The target was a YopX protein domain-containing protein.

Target sequence: MTRIFKFKAWDITNKQLKRLGAVTLTKGELKLENHIILQFTGYVDKFGQEIYEDDILLSKGEERSRVVWSEEHNSWRLEQNGELVTLTQVFTQTTMRLCNFYEQDI

Starting minibinder sequence: DFKEKLIKLLEKILKLIEKKFGAESAKIAAEMFLKILEKFDGDFTAKDLKEFLEEFFIEVLKNLDENDDRKVRVAFAKIFFKLFNLIEDLEQ

A model of the two together, with the target as the first chain:
């Protein structure tokens, strides 16, 4: 069984969200100077938009949630008003990806 | 009224298209929307309208830069989400 591993990076210096192409790993680690690495969750929203780490999802009622990795739960979770709930494909298929957390000018 | 709310949301979409892509693109989109609405209630159901608008929204996203157009992209997403919810509520 093979999971798909895809990444974006937030360029801290230029304040840009970038898709990562070919990269070289050092001892299996992916690191880029002055970048925050953002992992593909494997989930998509209602419109097939891929959902990455720290993406902001809009749900019915215009409620916003942040997609986070929870080290405590060793899983992807939704952060809503300081609480973490389980991230599922059933739920994300009812949502729309708006932007990434680091992109917010709102 | 569903039809009135639908037209208002489509007009907001057209205004964003005009602002970002110009008047020519807005005119083309308006003509497409009018043709689709004329077929509504016949061979073109609420499900078909939703599917057309989903494909239209995906095409809009393809023409927006993730960085340079992030504010307008969010504006489109919010209006399309309201539009899809309106159509889904009709289906209930």
């Amino acid at each position: 069984m093979t999971r798909i591993f895809k990444f974006k990076a937030w360029d801290i210096t230029n304040k840009q969200l970038k898709r990562l192409g070919a990269v070289t790993l050092t001892k299996g680690e992916l690191k880029l100077e002055n970048h925050i690495i953002l992992q593909f969750t494997g989930y998509v929203d209602k419109f097939g938009q891929e959902i990455y780490e720290d993406d902001i999802l809009l749900s019915k009622g215009e409620e916003r949630s942040r997609v986070v990795w929870s080290e405590e739960h060793n899983s992807w979770r939704l952060e809503q008003n300081g609480e973490l709930v389980t991230l599922t494909q059933v739920f994300t298929q009812t949502t729309m990806r708006l932007c990434n957390f680091y992109e917010q000018d709102i | 009224d569903f039809k009135e709310k639908l037209i208002k949301l489509l007009e907001k979409i057209l205004k964003l298209i005009e602002k970002k892509f110009g008047a020519e693109s807005a005119k083309i989109a308006a003509e497409m929307f009018l043709k689709i609405l004329e077929k509504f209630d016949g061979d073109f159901t609420a499900k078909d309208l939703k599917e057309f608008l989903e494909e239209f929204f995906i095409e809009v996203l393809k023409n927006l830069d993730e960085n340079d157009d992030r504010k307008v992209r969010v504006a489109f997403a919010k209006i399309f989400f309201k539009l899809f919810n309106l159509i889904e509520d009709l289906e209930q």

All structures and all gains or losses in binding described here were computed, and none was checked by experiment.

The first design carried R70H+K71R in binder helix 4, where Arg70 lay against the target's Glu103 and Lys71 had no lasting partner. Predicted binding was essentially unchanged, and the starting design remained the running best. His70 and Arg71 hydrogen-bonded to the target backbone at Glu103 and Ile106, respectively, perhaps offsetting a lost bond between binder Asn67 and target Leu17.

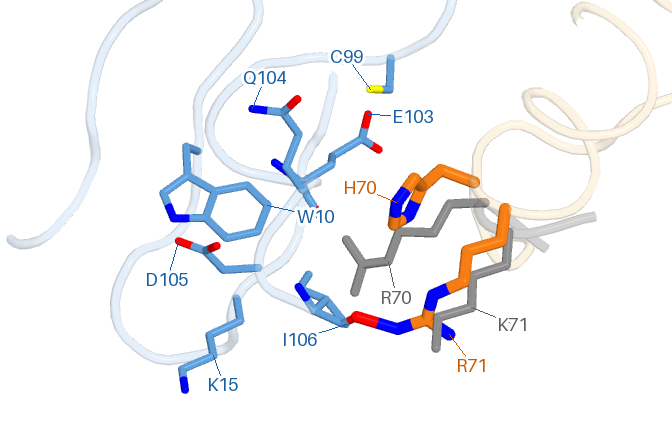
R70H+K71R near target Glu103 and Ile106, with old side chains in gray, new ones in orange and target residues in blue. In every panel, a dashed line is a polar contact in that particular model; the text follows the consensus of the predictions, so the two can differ.

D68N+A77L changed a loop aspartate with no steady contact and a helix 4 alanine that touched the target's Met96. Predicted binding was much stronger, and this design became the running best, carrying both substitutions forward. Asn68 stayed free, while Leu77 reached target Leu98 as well as Met96. The longer side chain probably covered this hydrophobic patch more fully, although neither substitution was tested alone.

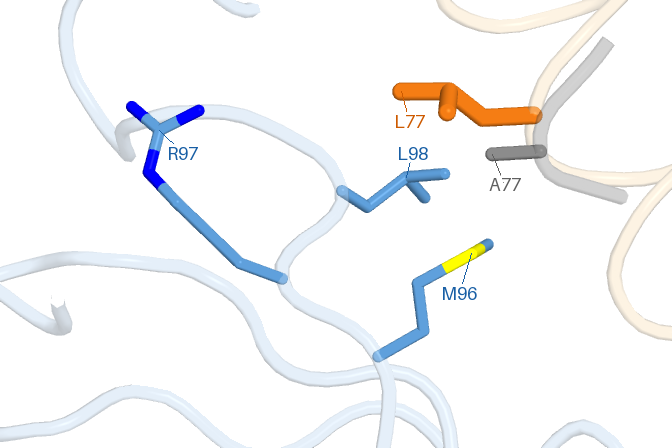
A77L beside target Met96, Arg97 and Leu98.

Before E54R+R70K, Glu54 in binder helix 3 grazed target Phe47, while binder Arg70 rested on target Glu103 and hydrogen-bonded to the backbone of Lys15. The design ranked lower than the running best. Arg54 packed against target Phe47 and bonded to the Lys46 backbone, but Lys70 made only glancing contacts. Lysine may have been a poor replacement for arginine's broad, hydrogen-bonding guanidinium group.

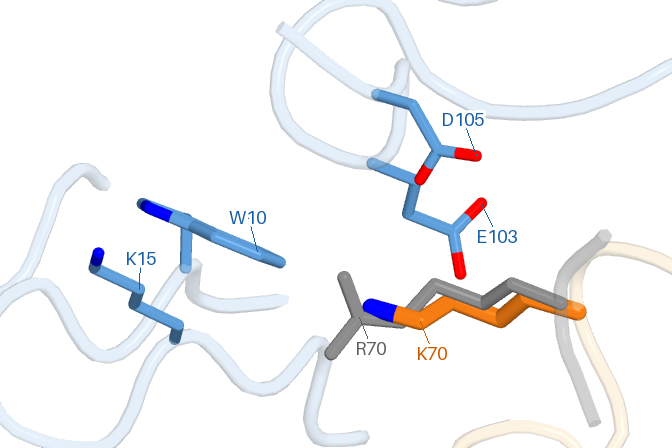
R70K with target Trp10, Lys15 and Glu103.

F81D+N85F altered helix 4, where Phe81 sat among the target's Phe47, Leu58, Ser59, Lys60, Thr95 and Met96, and binder Asn85 touched that same lysine. The pair was predicted to be very harmful. No reliable bound arrangement emerged, so new contacts could not be assigned. Putting a small, charged aspartate into a largely nonpolar site was a plausible cause.

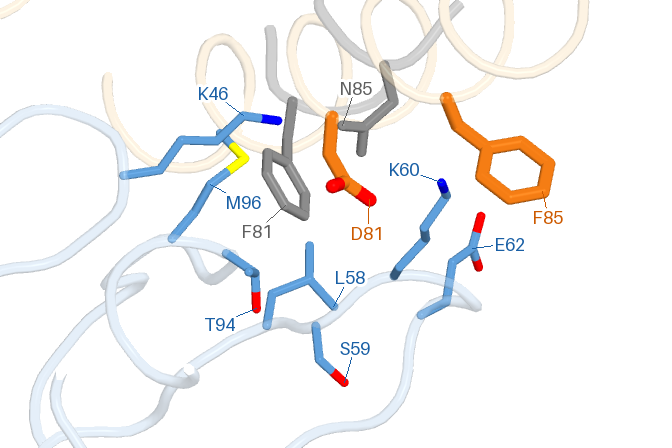
F81D+N85F near target Leu58, Lys60 and Met96.

F80W+F81K replaced the same Phe81 along with its binder neighbour Phe80, which leaned on target Phe47. This design was expected to be a much weaker binder, and its position on the target was uncertain. Lysine probably could not supply the flat hydrophobic face of Phe81, though the bulky tryptophan may also have interfered.

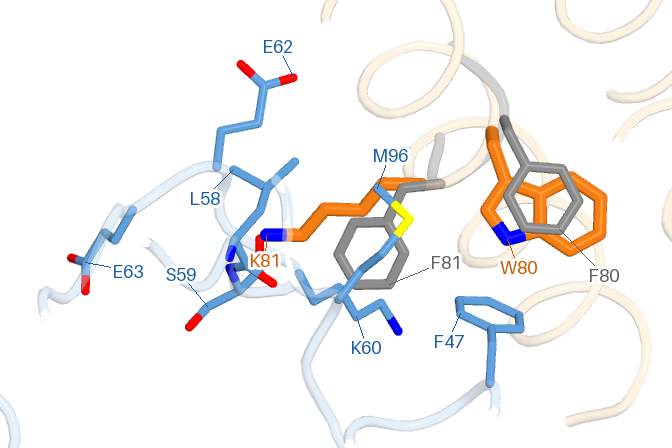
F80W+F81K laid onto the earlier design's pose, near target Phe47, Leu58 and Met96.

N67K+K71R changed the unengaged Lys71 and the binder loop residue Asn67, which touched target Gln16 and hydrogen-bonded to the backbone of Leu17. Predicted binding was greatly reduced. Lys67 only brushed Gln16, and Arg71 found no stable partner. A short amide seemed better suited to this stretch of target backbone than a long, flexible cation.

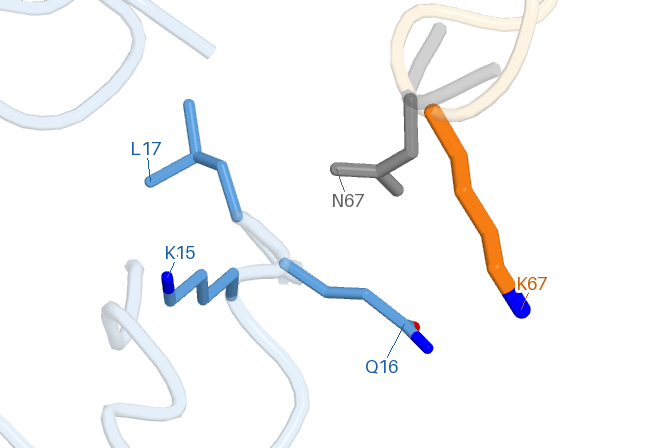
N67K beside target Lys15, Gln16 and Leu17.

In F80W+F84V, both original helix 4 rings had contacted the target's Phe47, with Phe84 also touching target Lys46. The design ranked far lower and could not be placed on the target with confidence. Enlarging one side chain while shrinking the other may have spoiled the fit around Phe47.

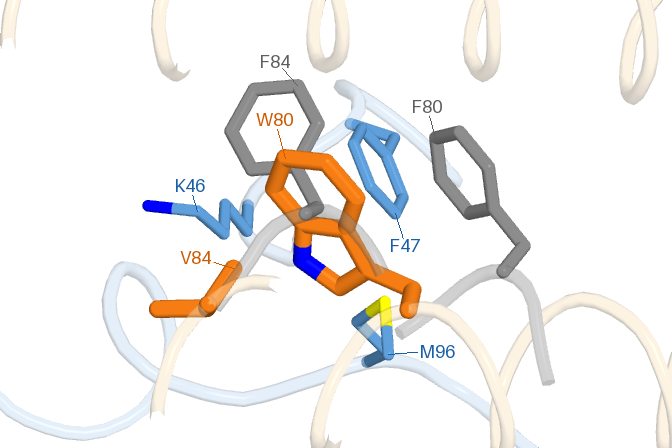
F80W+F84V with target Lys46, Phe47 and Met96.

R70N+K71Q returned to the binder's Arg70, which spanned target Lys15 and Glu103, and its free neighbour Lys71. Predicted binding was much weaker. Asn70 bonded to the Glu103 backbone instead of that of Lys15, and binder Asn67 lost its hold on target Gln16 and Leu17. Loosening of that loop, or removal of positive charge near the target's acidic end, could explain the decline.

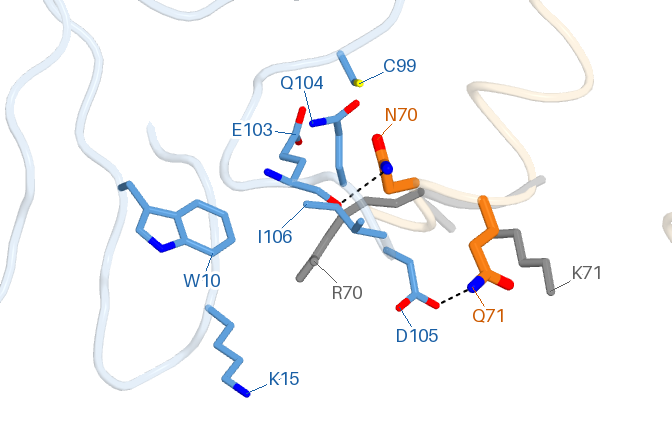
R70N+K71Q near target Lys15, Glu103 and Asp105.

E88Y+D89H replaced helix 4 carboxylates that formed salt bridges with the target's Lys46 and Lys60, respectively. These substitutions were predicted to be strongly harmful, and no dependable model of the complex resulted. Neither tyrosine nor histidine normally carries a negative charge, so lost attraction to the lysines was a likely reason.

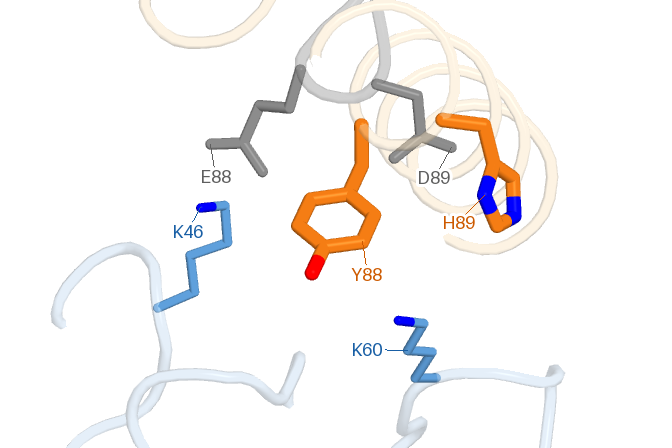
E88Y+D89H with target Lys46 and Lys60.

E66S+K82F involved the binder loop's Glu66, which skimmed target Lys8, Leu17, Arg19 and Glu103, and helix 4's Lys82, which formed a salt bridge with target Glu62. The design ranked far below the running best. Ser66 made no steady contact, Phe82 scarcely reached Glu62, and binder Asn67 disengaged. Binder Lys20 paired with Glu62 instead, apparently without making up for those losses.

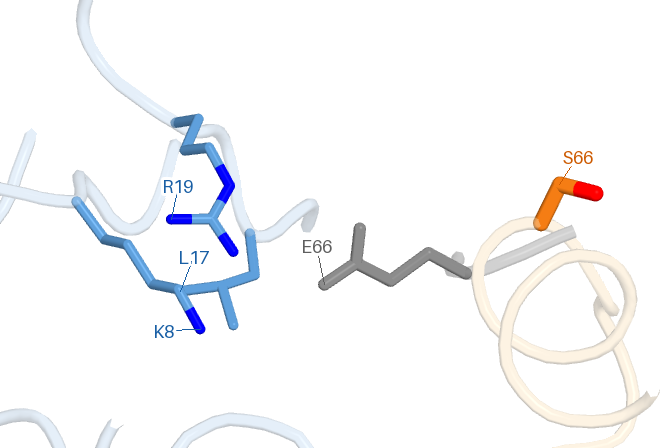
E66S near target Lys8, Leu17 and Arg19.

Next came F81L+D89N, changing the binder ring nestled by target Leu58 and Met96 and the aspartate paired with target Lys60. Predicted binding was sharply reduced. Leu81 stayed in the site but missed target Phe47 and Thr95, while Asn89 had no partner. Binder Asn67, Arg70 and Arg73 also lost contacts. The smaller hydrophobe, the missing charge or both could have been responsible.

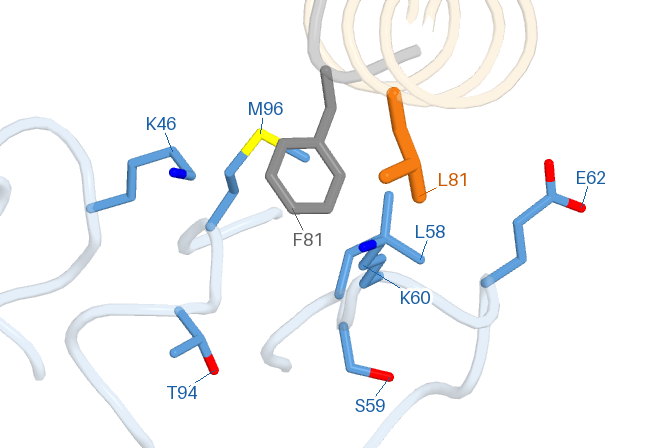
F81L among target Leu58, Ser59, Lys60 and Met96.

E54Q+L77A neutralized the binder glutamate at the edge of target Phe47 and restored alanine where leucine had covered target Met96 and Leu98. The result was expected to be a weaker binder. Gln54 settled against Phe47, but Ala77 reached only Met96. Since Asn68 was still present, this supported a role for Leu77 in the earlier gain, though E54Q prevented a clean comparison.

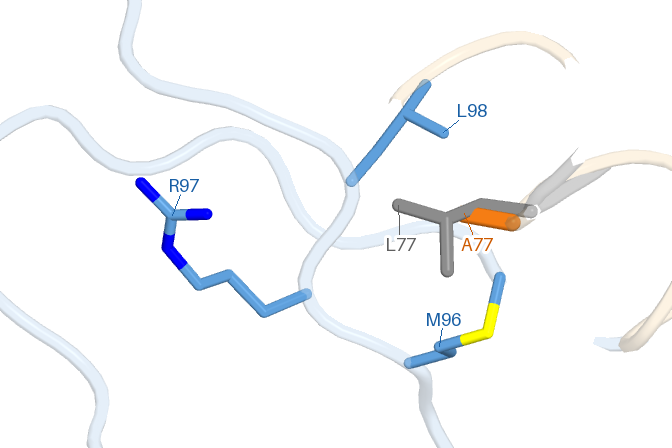
L77A beside target Met96, Arg97 and Leu98.

N67I+N85E exchanged the binder asparagines that met target Gln16 and Leu17 from the loop and target Lys60 from helix 4. This design ranked much lower. Glu85 kept the Lys60 contact and added a hydrogen bond to the backbone of target Gly61, but Ile67 made no lasting contact, and binder Arg70 released target Lys15. Isoleucine's side chain cannot hydrogen-bond, which probably left the loop unanchored.

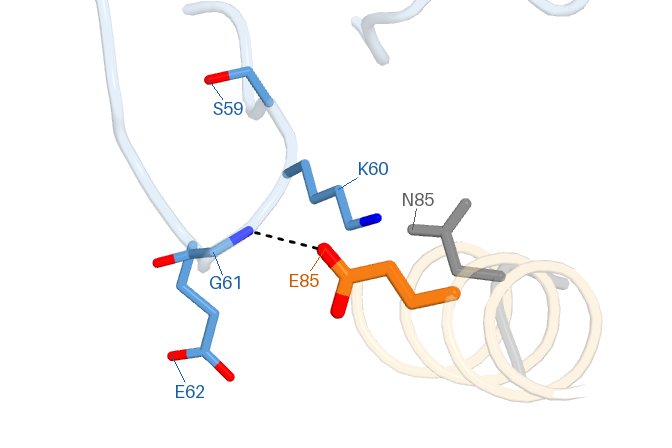
N85E near target Lys60, Gly61 and Glu62.

K39A+L77F combined a change at a helix 2 lysine lacking steady target contact with one at the leucine over target Met96 and Leu98. Predicted binding was far weaker, with no trustworthy bound structure to inspect. Given where the two residues sat, a poor fit of the rigid ring at position 77 seemed the likelier cause.

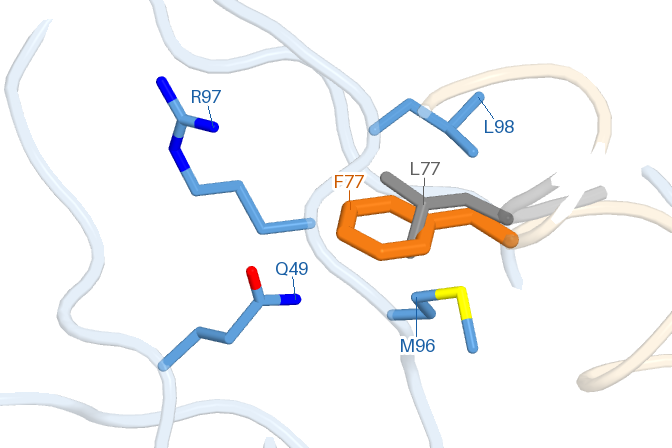
L77F with target Gln49, Met96 and Leu98.

Before N67H+V74M, binder Asn67 held target Gln16 and Leu17, and Val74 in helix 4 touched target Leu98. The substitutions were predicted to be harmful. Met74 extended its reach to target Cys99, while His67 kept Gln16 but lacked the bond to Leu17. Binder Arg70 and Arg73 also lost polar contacts, and together these losses may have outweighed the added packing.

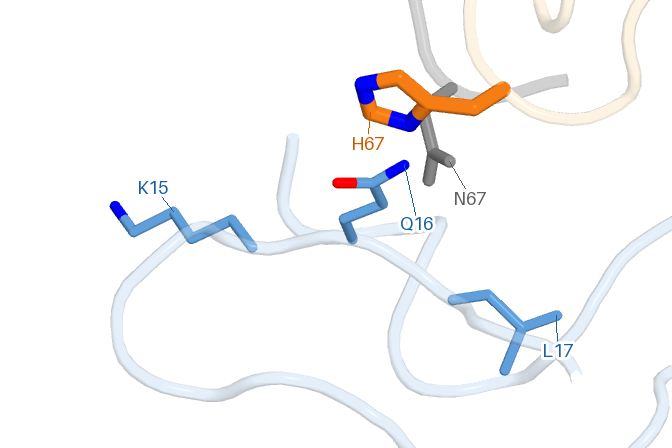
N67H beside target Lys15, Gln16 and Leu17.

F84M+D89L replaced the binder ring lying against target Lys46 and Phe47 and the carboxylate paired with target Lys60. The design was expected to be a far weaker binder, and its placement remained unresolved. Leucine cannot form a salt bridge, and flexible methionine may have matched Phe47 less well than a ring did.

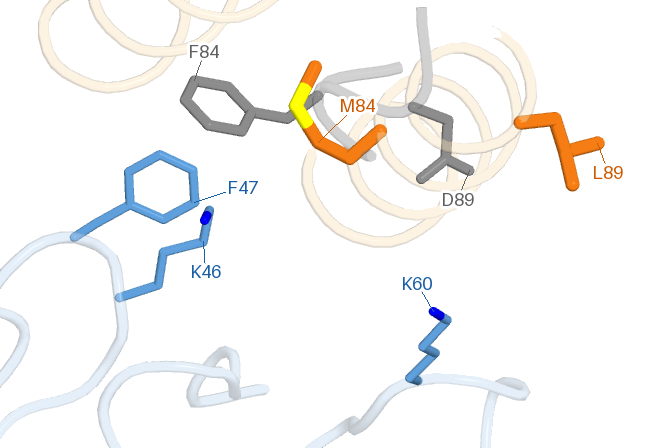
F84M+D89L near target Lys46, Phe47 and Lys60.

L77F+F84I reshaped the helix 4 residues facing target Met96 and Leu98 (position 77) and target Lys46 and Phe47 (position 84). Predicted binding was greatly reduced. Phe77 kept leucine's partners, but Ile84 touched only Phe47, and binder Arg73 lost its bond to the Leu98 backbone. These modest contact changes did not readily explain so large a drop.

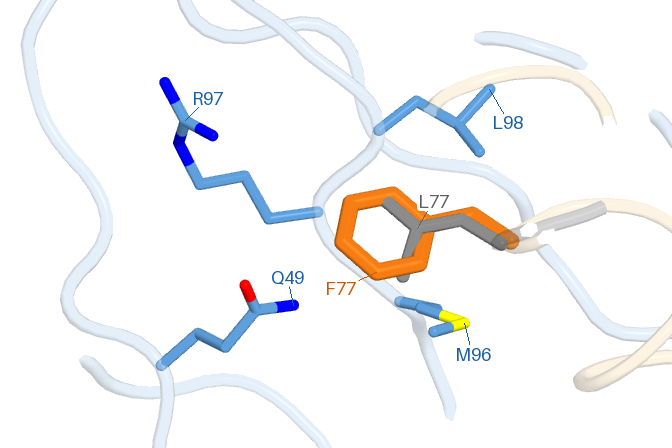
L77F near target Met96, Arg97 and Leu98.

K78Y+F80V changed helix 4's Lys78, which lay on target Leu98 near the like-charged Arg64, and binder Phe80, which met target Phe47. It ranked far lower than the running best. Tyr78 packed against target Leu58, Val80 hardly reached Phe47, and binder Phe81 lost touch with that ring. Any relief of charge repulsion was perhaps outweighed by valine's short reach.

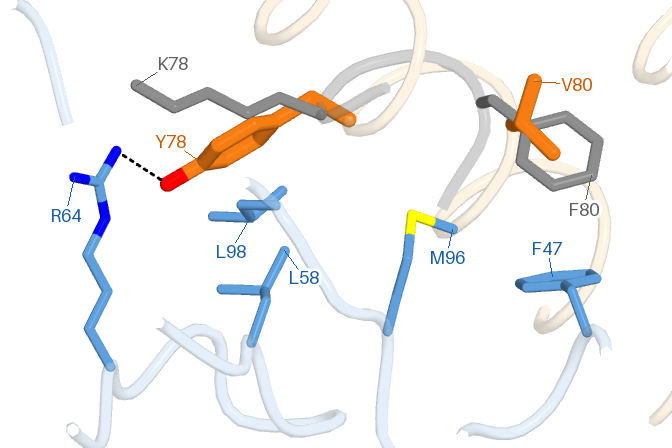
K78Y+F80V with target Phe47, Leu58, Arg64 and Leu98.

F80Q+K82R replaced the binder phenylalanine against target Phe47 and the lysine paired with target Glu62. Predicted binding was improved, and this design became the running best. Gln80 contacted target Met96 as well as Phe47, and Arg82 preserved the salt bridge. Binder Phe81 traded Phe47 for target Lys46 and Thr94, while binder Arg73 lost its bonds to target Leu98 and Glu103. Glutamine's reach or arginine's broader charged group may have helped, but their effects were not separated.

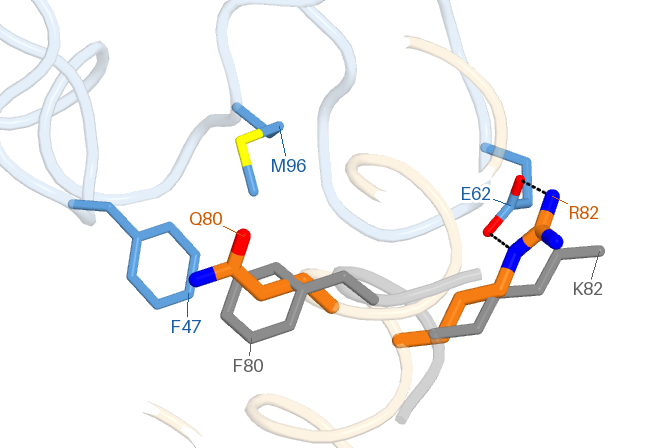
F80Q+K82R near target Phe47, Met96 and Glu62.

The best design overall carried D68N+A77L+F80Q+K82R and was expected to be a much stronger binder than the starting one.

Final sequence: DFKEKLIKLLEKILKLIEKKFGAESAKIAAEMFLKILEKFDGDFTAKDLKEFLEEFFIEVLKNLDENNDRKVRVAFLKIQFRLFNLIEDLEQ

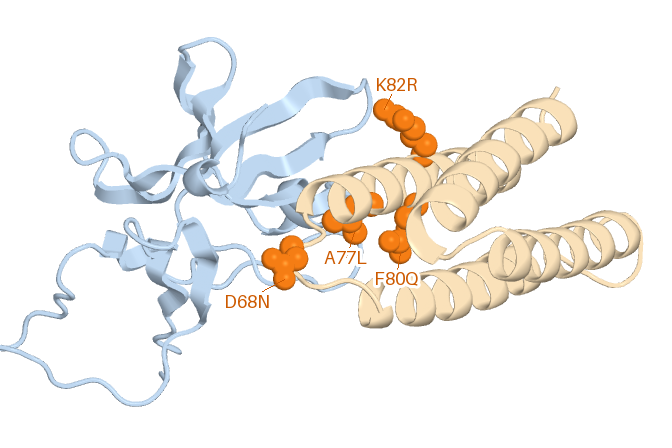
The final complex, with the target in pale blue, the binder in pale orange and side chains that differ from the start as orange spheres.

The predictions favored a binder whose helix 4 covered the target's Phe47, Leu58, Met96 and Leu98. On the binder, that meant leucine at 77 over alanine or phenylalanine, and phenylalanines at 81 and 84. Position 80 accepted glutamine, which still reached target Phe47, whereas designs with tryptophan or valine there ranked far lower.

Around this core, the predictions favored complementary polar groups: binder Glu88 and Asp89 for target Lys46 and Lys60, a positive residue at 82 for target Glu62, Asn67 for the backbone of target Leu17, and Arg70 near target Glu103, although histidine at 70 was tolerated alongside K71R. Because substitutions came in pairs, these individual preferences remained inferences. The changes to avoid appeared to be shrinking or charging binder Phe81, removing the ring at 84, giving up the flanking salt bridges and replacing Asn67, even when new contacts formed elsewhere.